Reading the interface between a nanobody and UbiX

Our target is the flavin prenyltransferase UbiX from Escherichia coli O157:H7. Its sequence is: MKRLIVGISGASGAIYGVRLLQVLRDVTDIETHLVMSQAARQTLSLETDFSLREVQALADVTHDARDIAASISSGSFQTLGMVILPCSIKTLSGIVHSYTDGLLTRAADVVLKERRPLVLCVRETPLHLGHLRLMTQAAEIGAVIMPPVPAFYHRPQSLDDVINQTVNRVLDQFAITLPEDLFARWQGA

The binder is a nanobody, numbered sequentially along its chain, and it starts as: EVQLVESGGGLVQAGGSLRLFCAASGFSVEHRFVAWLRQAPGKRREWVADIFNDGDIRYADSVKDRFTISRDNAKNTVSLQMNSLKPEDTAIYFCARLKKGSYNPDNPENMEYDYWGQGTQVTVSS

Co-folded model of the target and the binder:
């Protein structure tokens, strides 16, 4: 059983995290572990029609962000790594400084110390120098910095196409292969 | 390796009580949505009660105030306390795990389940 930690923080783009969980729902060899920050709950409500429980029910395991004793806070709990989608500047800063005041940043810190992949989908625009320095520091300690910036080479026909492309790029970081249906809908929407 | 095993069924007089147990293995009842359903003779399977992973609880109107669902995370069990039983409660009772993405906040009868127990018979005699 391969385990993937999915973090959702309070930056704009909660729909990306929801779509990642939806896509992984049918990937039977991946056990998803969801952690949402308190701010992410508010962003989810503001940006989407999904209830918190609907999002939690997409995951195999949902962790309370305040539960520092959760399995994913221990390096002995084997995982493929972690993605934070979207990743706020606050979350990025906590990771860079090992300021693990909650499970989201603690899980990321564990992933880094165990040398597992950590993908940070940082969403902030415009960026000032302080933000850029945080991203540089995160990259130096081994994180992949992957802002959810759309590409248009595939000529997206809808917002869903743009969202799906970003999610697909995230999955590539973990070498996760999807069933056929996402690619077909993505191209033919 | 995912298993759900019901127990506690039996014959009881109207007005009596029974407690059903659902023992889960291969997953945590703390982390996944588990429901009780029942199927009376000649009828469709119907949703009875569920408990969400944060402890939120729902009941069918026909059993509200008579049935109590509870969860024991340490034993990895979900229980259904059934009081004031009526002959209409006669059914095979199943516990089931919600299929991911199937949660329906407005219509619990429109949910899908990926694993089921074998069922336990409850018979209420008058």
């Amino acid at each position: 059983m391969k385990r993937l930690i999915v973090g959702i923080s309070g930056a704009s783009g909660a729909i990306y995290g929801v779509r990642l969980l939806q896509v992984l729902r049918d990937v039977t060899d991946i056990e998803t572990h969801l952690v949402m920050s308190q701010a992410a709950r508010q962003t989810l409500s503001l940006e989407t029609d999904f209830s918190l429980r609907e999002v939690q029910a997409l995951a195999d395991v949902t962790h309370d962000a305040r539960d520092i004793a959760a399995s994913i806070s221990s390096g002995s709990f084997q995982t493929l790594g972690m993605v934070i989608l979207p990743c706020s500047i606050k979350t990025l800063s906590g990771i860079v400084h090992s300021y693990t005041d909650g499970l989201l940043t603690r899980a990321a810190d564990v992933v880094l110390k165990e040398r597992r992949p950590l993908v940070l989908c940082v969403r902030e625009t415009p960026l000032h120098l302080g933000h850029l320095r945080l991203m540089t520091q995160a990259a130096e300690i081994g994180a992949v910095i992957m802002p959810p910036v759309p590409a248009f080479y595939h000529r997206p026909q809808s917002l869903d196409d743009v969202i799906n492309q970003t999610v697909n790029r995230v999955l590539d970081q973990f070498a996760i292969t999807l069933p056929e249906d996402l690619f077909a809908r993505w191209q033919g929407a | 390796e995912v298993q759900l095993v019901e127990s506690g069924g039996g014959l009881v007089q109207a007005g009596g009580s029974l407690r059903l147990f659902c023992a889960a293995s291969g997953f945590s009842v703390e982390h996944r949505f588990v429901a009780w359903l029942r199927q009376a003779p000649g009828k469709r399977r119907e949703w009875v009660a569920d408990i969400f992973n944060d402890g939120d609880i729902r009941y069918a109107d026909s059993v509200k105030d008579r049935f109590t669902i509870s969860r024991d995370n340490a034993k990895n069990t979900v229980s259904l306390q059934m009081n004031s039983l009526k002959p209409e409660d006669t059914a095979i009772y199943f516990c089931a795990r919600l299929k991911k993405g199937s949660y329906n906040p407005d219509n619990p009868e429109n949910m899908e389940y990926d694993y089921w127990g074998q069922g336990t018979q409850v018979t209420v005699s008058s």

The site takes in a target helix carrying R53, E54, Q56 and A57, the loop and strand that follow, and nearby R25. No experiment stands behind the structures or outcomes here; all are predictions.

In the binder's CDR1, H31 rests on target V61, and R32 forms a salt bridge with target D60. In CDR2, F52 lies against target R53 and Q56, while D54 and D56 pair with that arginine. CDR3 contributes K100, G101 and Y103. Mutations always refer to the binder, and each mutant is made from and compared with the parent, the best design so far.

Problem. Predict the consequence of F33I/F52D/N110R for target engagement.

Solution. Probably weaker engagement. Neither F33 in CDR1 nor N110 in CDR3 has a steady contact in the parent, whereas F52 covers target R53 and Q56. The mutant cannot be placed reliably on the target, so we cannot tell which mutation is responsible. We keep the parent.

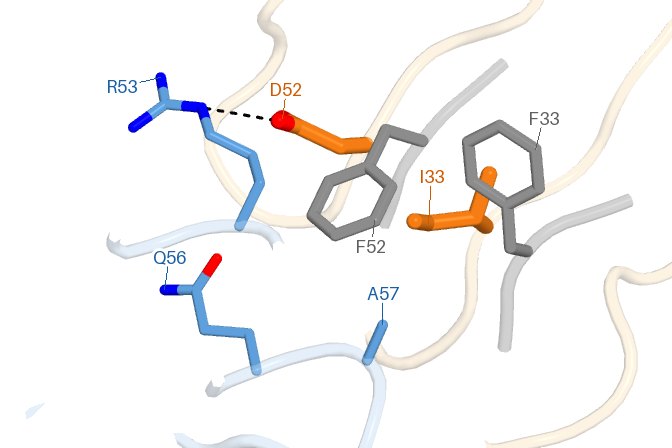
F52D and F33I are shown near target R53, Q56 and A57, with old side chains gray, new ones orange and target residues blue. In every panel, a dashed line is a polar contact in that particular model; the text goes by what most predictions agree on, which may be fewer bonds.

Problem. Is there any binding benefit from H31Y/P105L/N107D?

Solution. None; it is a predicted liability. H31 leans on target V61, while in CDR3 P105 grazes target E54 and N107 has no lasting partner. A bulkier ring or a loop loosened by losing proline might matter, but the mutant's placement is too uncertain to say. The parent stays.

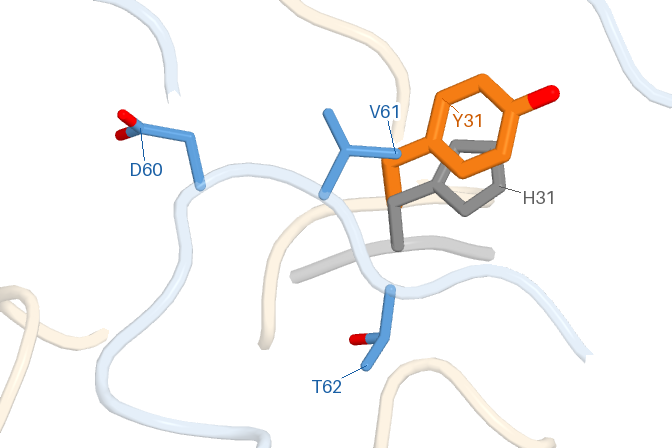
H31Y appears beside target D60, V61 and T62.

Problem. Does F52S/D56R/K100R retain less affinity than the parent?

Solution. Yes, it is predicted to retain less. In the parent, F52 and D56 both meet target R53, and K100 pairs with target D60. Removing the ring and putting a positive charge beside an arginine plausibly hurts, though no dependable complex emerges to confirm it. We discard these mutations.

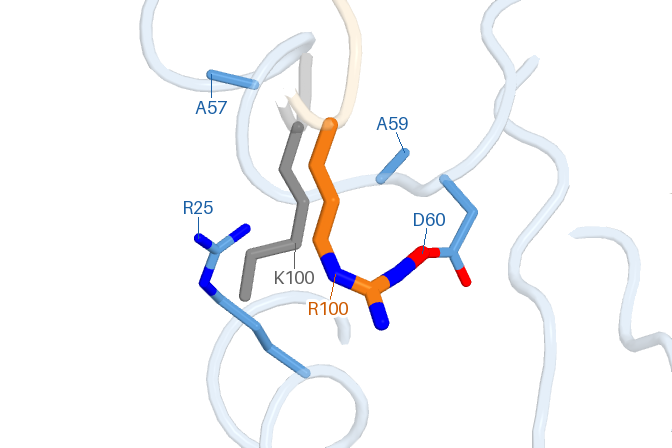
K100R is shown near target R25, A57, A59 and D60, with the old binder laid onto the new pose.

Problem. What should E30Q/F52D/N53T do to target engagement?

Solution. Probably much stronger engagement. D52 replaces the ring's packing on target R53 and Q56 with packing and a salt bridge to R53. In CDR2, T53 settles against target T62, which asparagine only brushed, and in CDR1, Q30 makes faint new contacts with target T62 and D67.

Elsewhere, binder H31 gains a backbone hydrogen bond with target T62, and binder D54 gains a salt bridge to target R41 and a hydrogen bond to Q56. Binder R32 loses its bridge to target D60. We cannot yet divide the credit, and the earlier setback involving F52D suggests that its companions matter. This mutant becomes the parent.

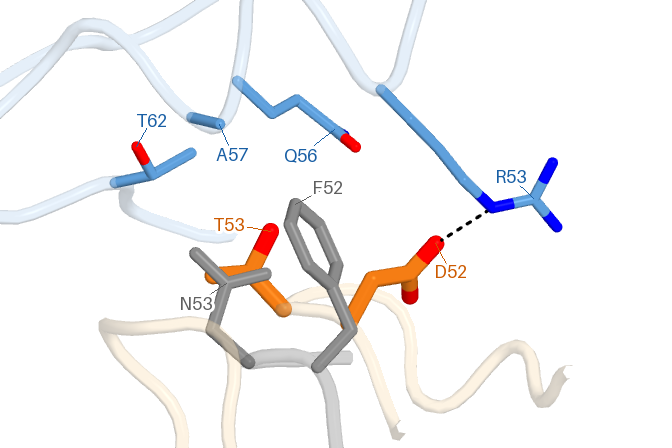
F52D and N53T are shown with target R53, Q56, A57 and T62.

Problem. Does D52F bring any binding benefit?

Solution. None; it is a large predicted liability. The restored ring touches target R53, Q56 and A57 but cannot form aspartate's salt bridge. Although binder D54 picks up a bridge to target R53, binder H31 loses its backbone bond, and binder R32 and F33 lose packing. This reversal isolates position 52: in this background, a small acid apparently suits the site better than a broad hydrophobic ring. We keep D52.

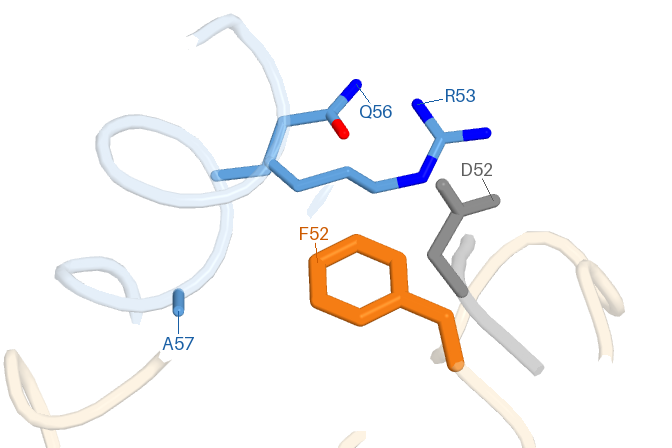
D52F is drawn against target R53, Q56 and A57.

Problem. Does G101Y retain less affinity than the parent?

Solution. Yes, far less is expected. In the parent, the backbone of G101 hydrogen bonds to the backbone of target A57, while the mutant finds no convincing placement. Glycine permits close approach and unusual backbone angles, and tyrosine probably denies one or both. G101 stays.

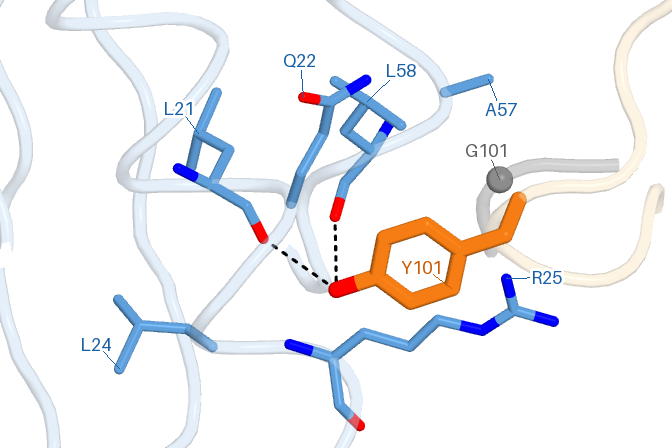
G101Y appears among target L21, Q22, L24, R25, A57 and L58.

Problem. Predict how S28A/F33I/I57T affects target engagement.

Solution. Probably slightly stronger engagement. In CDR1, position 28 has no steady contact before or after, and I33 touches only target R53, where the parent's F33 also reaches Q56 and A57. In CDR2, T57 now skims target R53.

Binder D50 gains a salt bridge to target R53 as binder D56 loses one, and binder R32 leaves target D60. Target Q56 gains packing from binder D52 and a hydrogen bond from binder T53. The smaller residue at 33 may let its neighbours settle, but its effect is not isolated. All three mutations carry forward.

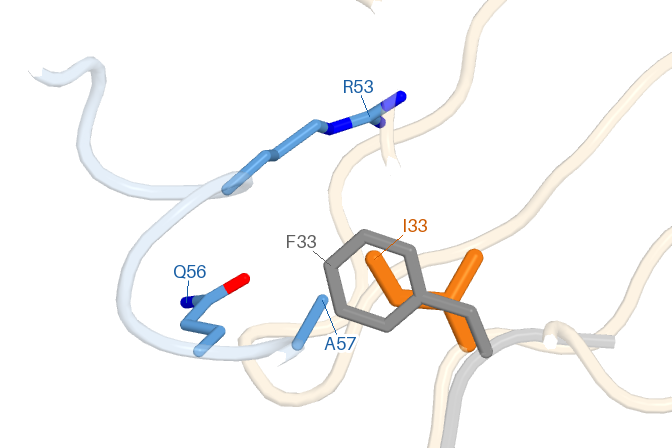
F33I is shown beside target R53, Q56 and A57.

Problem. Is there any binding benefit from D52Y/K100M/G101D?

Solution. None; the predicted penalty is severe. The parent's D52 pairs with target R53. Its K100 lies along target R25, L58, A59 and D60, bonding to the R25 backbone and pairing with D60. The mutant removes both charges, along with the glycine next to target A57, and has no trustworthy pose. Any of these losses could matter, and the parent stands.

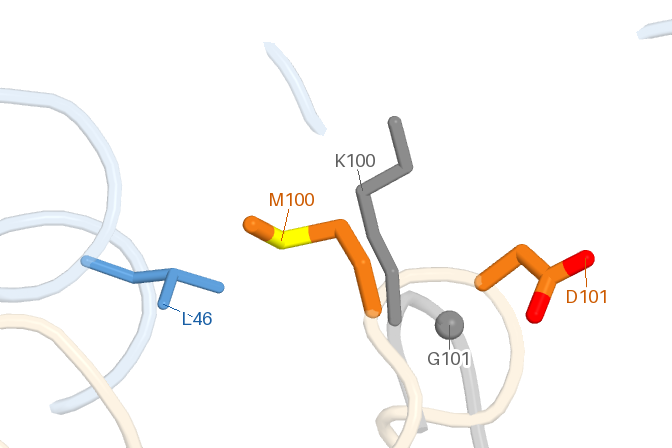
K100M and G101D are shown with target L46, the old binder overlaid on the new pose.

Problem. Does H31Y/D52W/T53N hold less affinity than the parent?

Solution. Yes, it is predicted to hold much less. In the parent, these three residues contact target R53, Q56, V61 and T62. Tryptophan adds bulk and removes a charge, while asparagine lacks the threonine methyl group that may pack against target T62. With the mutant's position unresolved, these remain possible explanations. Nothing carries forward.

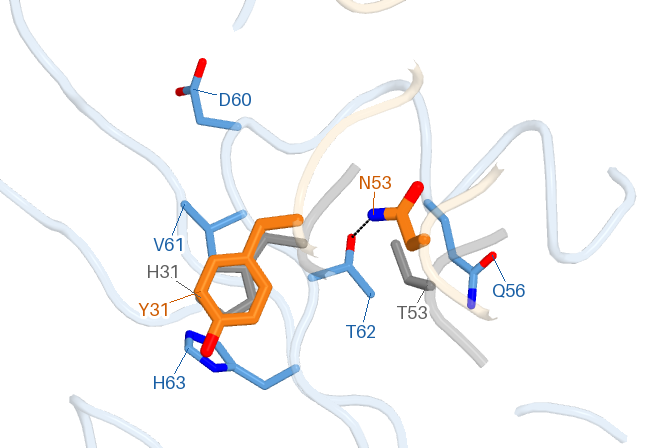
H31Y and T53N appear with target Q56 and D60 through H63.

Problem. What follows for target engagement from T53N/K100Y/P105H?

Solution. Probably far weaker engagement. The parent's T53 hydrogen bonds to target Q56, its K100 pairs with target D60, and its P105 rests on target E54. Tyrosine cannot replace lysine's charge, and histidine cannot restrain a loop as proline does. No reliable complex is available to separate these effects, and we keep the parent.

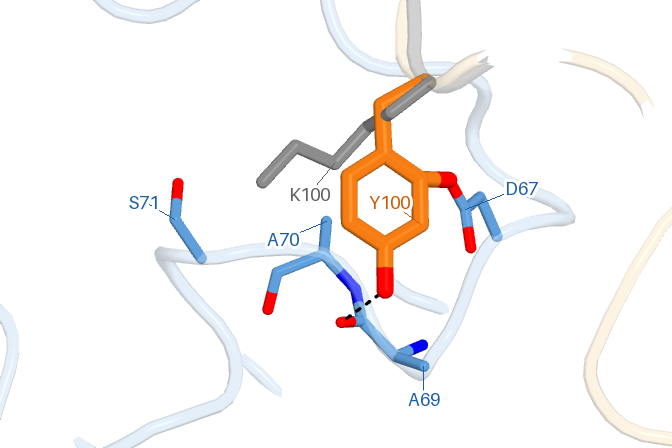
K100Y is shown near target D67, A69, A70 and S71, with the old binder superimposed on the new pose.

Problem. Does H31Y/D52R/G101R offer any binding benefit?

Solution. None; it is a major predicted liability. Arginine at 52 reverses the charge that faces target R53, and arginine at 101 may crowd the backbone contact with target A57. H31Y also alters the side chain on target V61. Repulsion and crowding are only inferences, since the mutant has no clear docking position. The parent is unchanged.

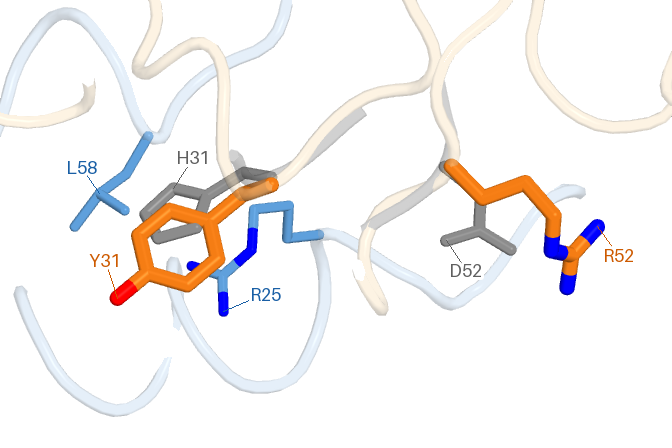
H31Y and D52R are drawn with target R25 and L58, the old binder laid onto the new pose.

Problem. Does H31Y/T53H/K100S retain less affinity than the parent?

Solution. Yes, its computed affinity is far lower, and its placement is uncertain. Larger rings replace two residues that meet the target strand at V61 and T62, and serine has neither lysine's reach nor its charge for target D60. Every mutant containing H31Y has lost ground, but none tests it alone. We set this one aside too.

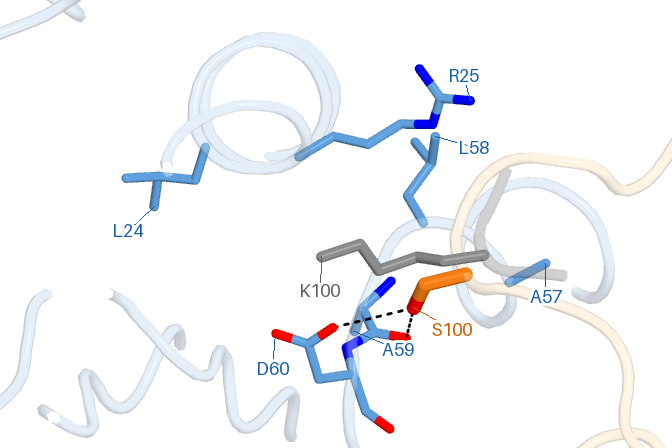
K100S is shown with target L24, R25 and A57 through D60.

Problem. Predict the consequence of Y103T for target engagement.

Solution. Probably stronger engagement. This CDR3 tyrosine lies on target R53 and E54, whereas threonine scarcely reaches E54. The gains appear elsewhere: binder N104 makes a backbone hydrogen bond to target E54, binder P105 meets target R53, and binder H31 meets target H63. Removing the ring may let the loop seat better. Notice that binder D52 loses its salt bridge to target R53, so that bridge alone is unlikely to explain aspartate's value. This mutant is the new parent.

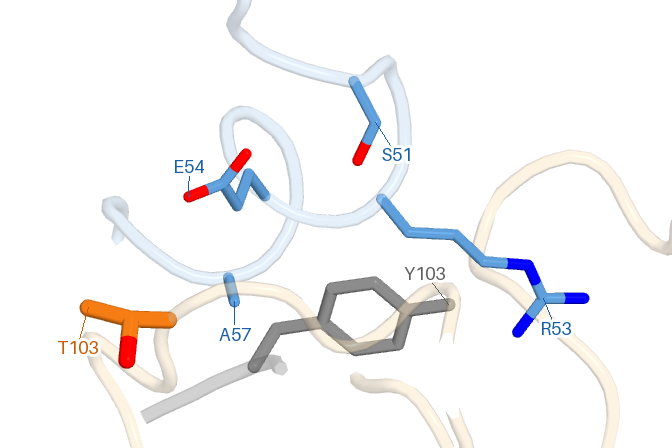
Y103T appears beside target S51, R53, E54 and A57.

Problem. Is there any binding benefit from D56W/S102H/D106E?

Solution. None; a large loss is predicted. W56 keeps the backbone hydrogen bond to target R53. In CDR3, H102 brushes target E54 and A57 as serine does, and E106 keeps the hydrogen bond to target S51 while adding packing there. Binder G101 gains a backbone bond to target R25, and binder H31 leaves target H63. These modest changes do not explain so large a drop. We retain the parent.

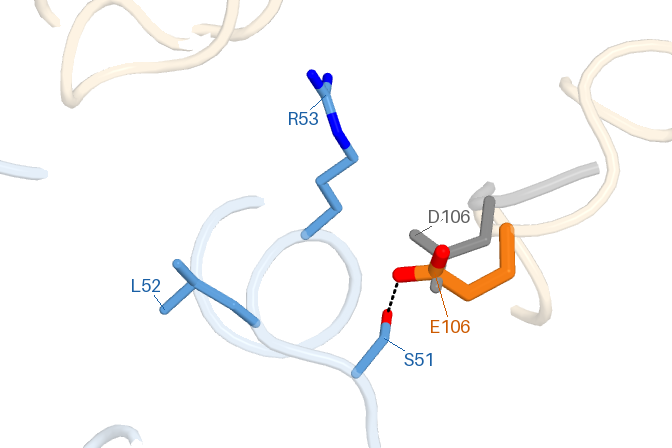
D106E is shown with target S51, L52 and R53.

Problem. Does K99G retain less affinity than the parent?

Solution. Yes, slightly less is predicted. Either residue at this CDR3 position only grazes target A57. Binder D52 and D56 gain salt bridges to target R53 and R41 respectively, while binder D106 loses its hydrogen bond to target S51. That loss, or a more flexible loop, may outweigh the new charge pairs. K99 stays.

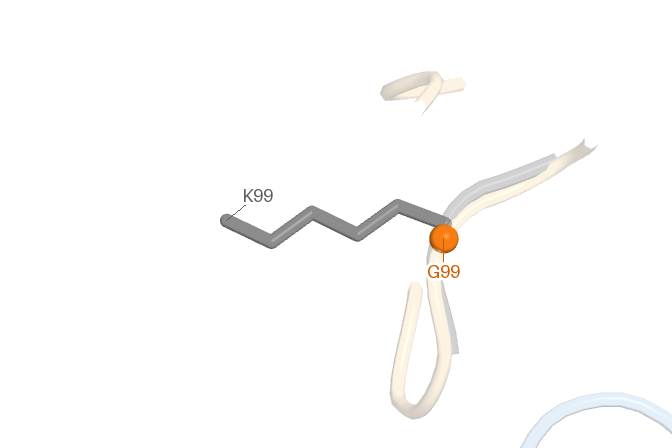
K99G is shown with no target residue close enough to draw.

Problem. How should D52W/T53N/T103Y change target engagement?

Solution. Probably much weaker engagement. In the parent, D52 and T53 fit against target R53, Q56 and T62, and T103 lightly touches target E54. The mutant disturbs that CDR2 pair and restores the tyrosine whose removal helped. It yields no credible pose, so we cannot apportion the loss. The parent stays.

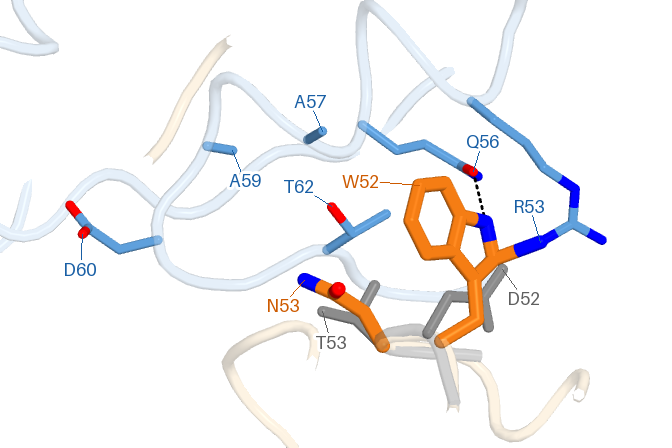
D52W and T53N appear near target R53, Q56, D60 and T62, with the old binder overlaid on the new pose.

The best design overall carries S28A/E30Q/F33I/F52D/N53T/I57T/Y103T. It has a confidently modelled interface and is predicted to bind far better than the start. Its sequence is: EVQLVESGGGLVQAGGSLRLFCAASGFAVQHRIVAWLRQAPGKRREWVADIDTDGDTRYADSVKDRFTISRDNAKNTVSLQMNSLKPEDTAIYFCARLKKGSTNPDNPENMEYDYWGQGTQVTVSS

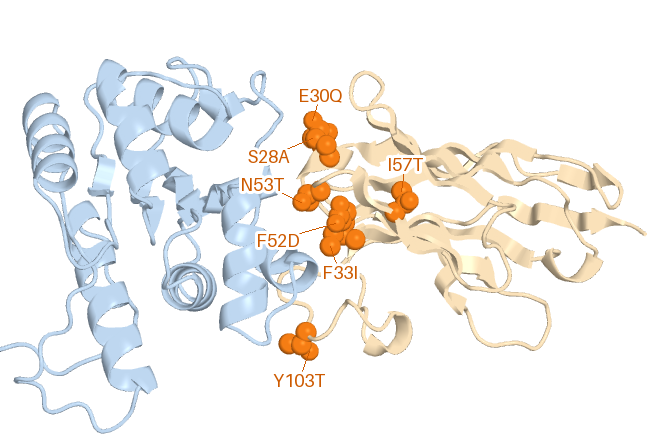
The whole final complex shows the target in pale blue and the binder in pale orange, with side chains that differ from the start as orange spheres.

What, then, does this target want? The predictions favor a compact, acidic CDR2 facing its arginines, with binder D50 pairing with target R53, binder D52 lying against target R53 and Q56, and binder D54 pairing with target R41. Threonine at binder 53 offers both a hydrogen bond to target Q56 and packing on T62, while binder H31 holds the same strand through its backbone and ring, though neither is tested alone.

In CDR3, they favor a long, positive lysine at 100 for target D60, glycine at 101 for the backbone bond to target A57, and threonine over tyrosine at 103, with binder residues 104 to 106 meeting target S51, R53 and E54. The clearest things to avoid are phenylalanine at 52 and tyrosine at 101 or 103, each disfavored in a single-mutation comparison. Replacing H31, T53 or K100 also looks risky, although that evidence comes only from combined mutations.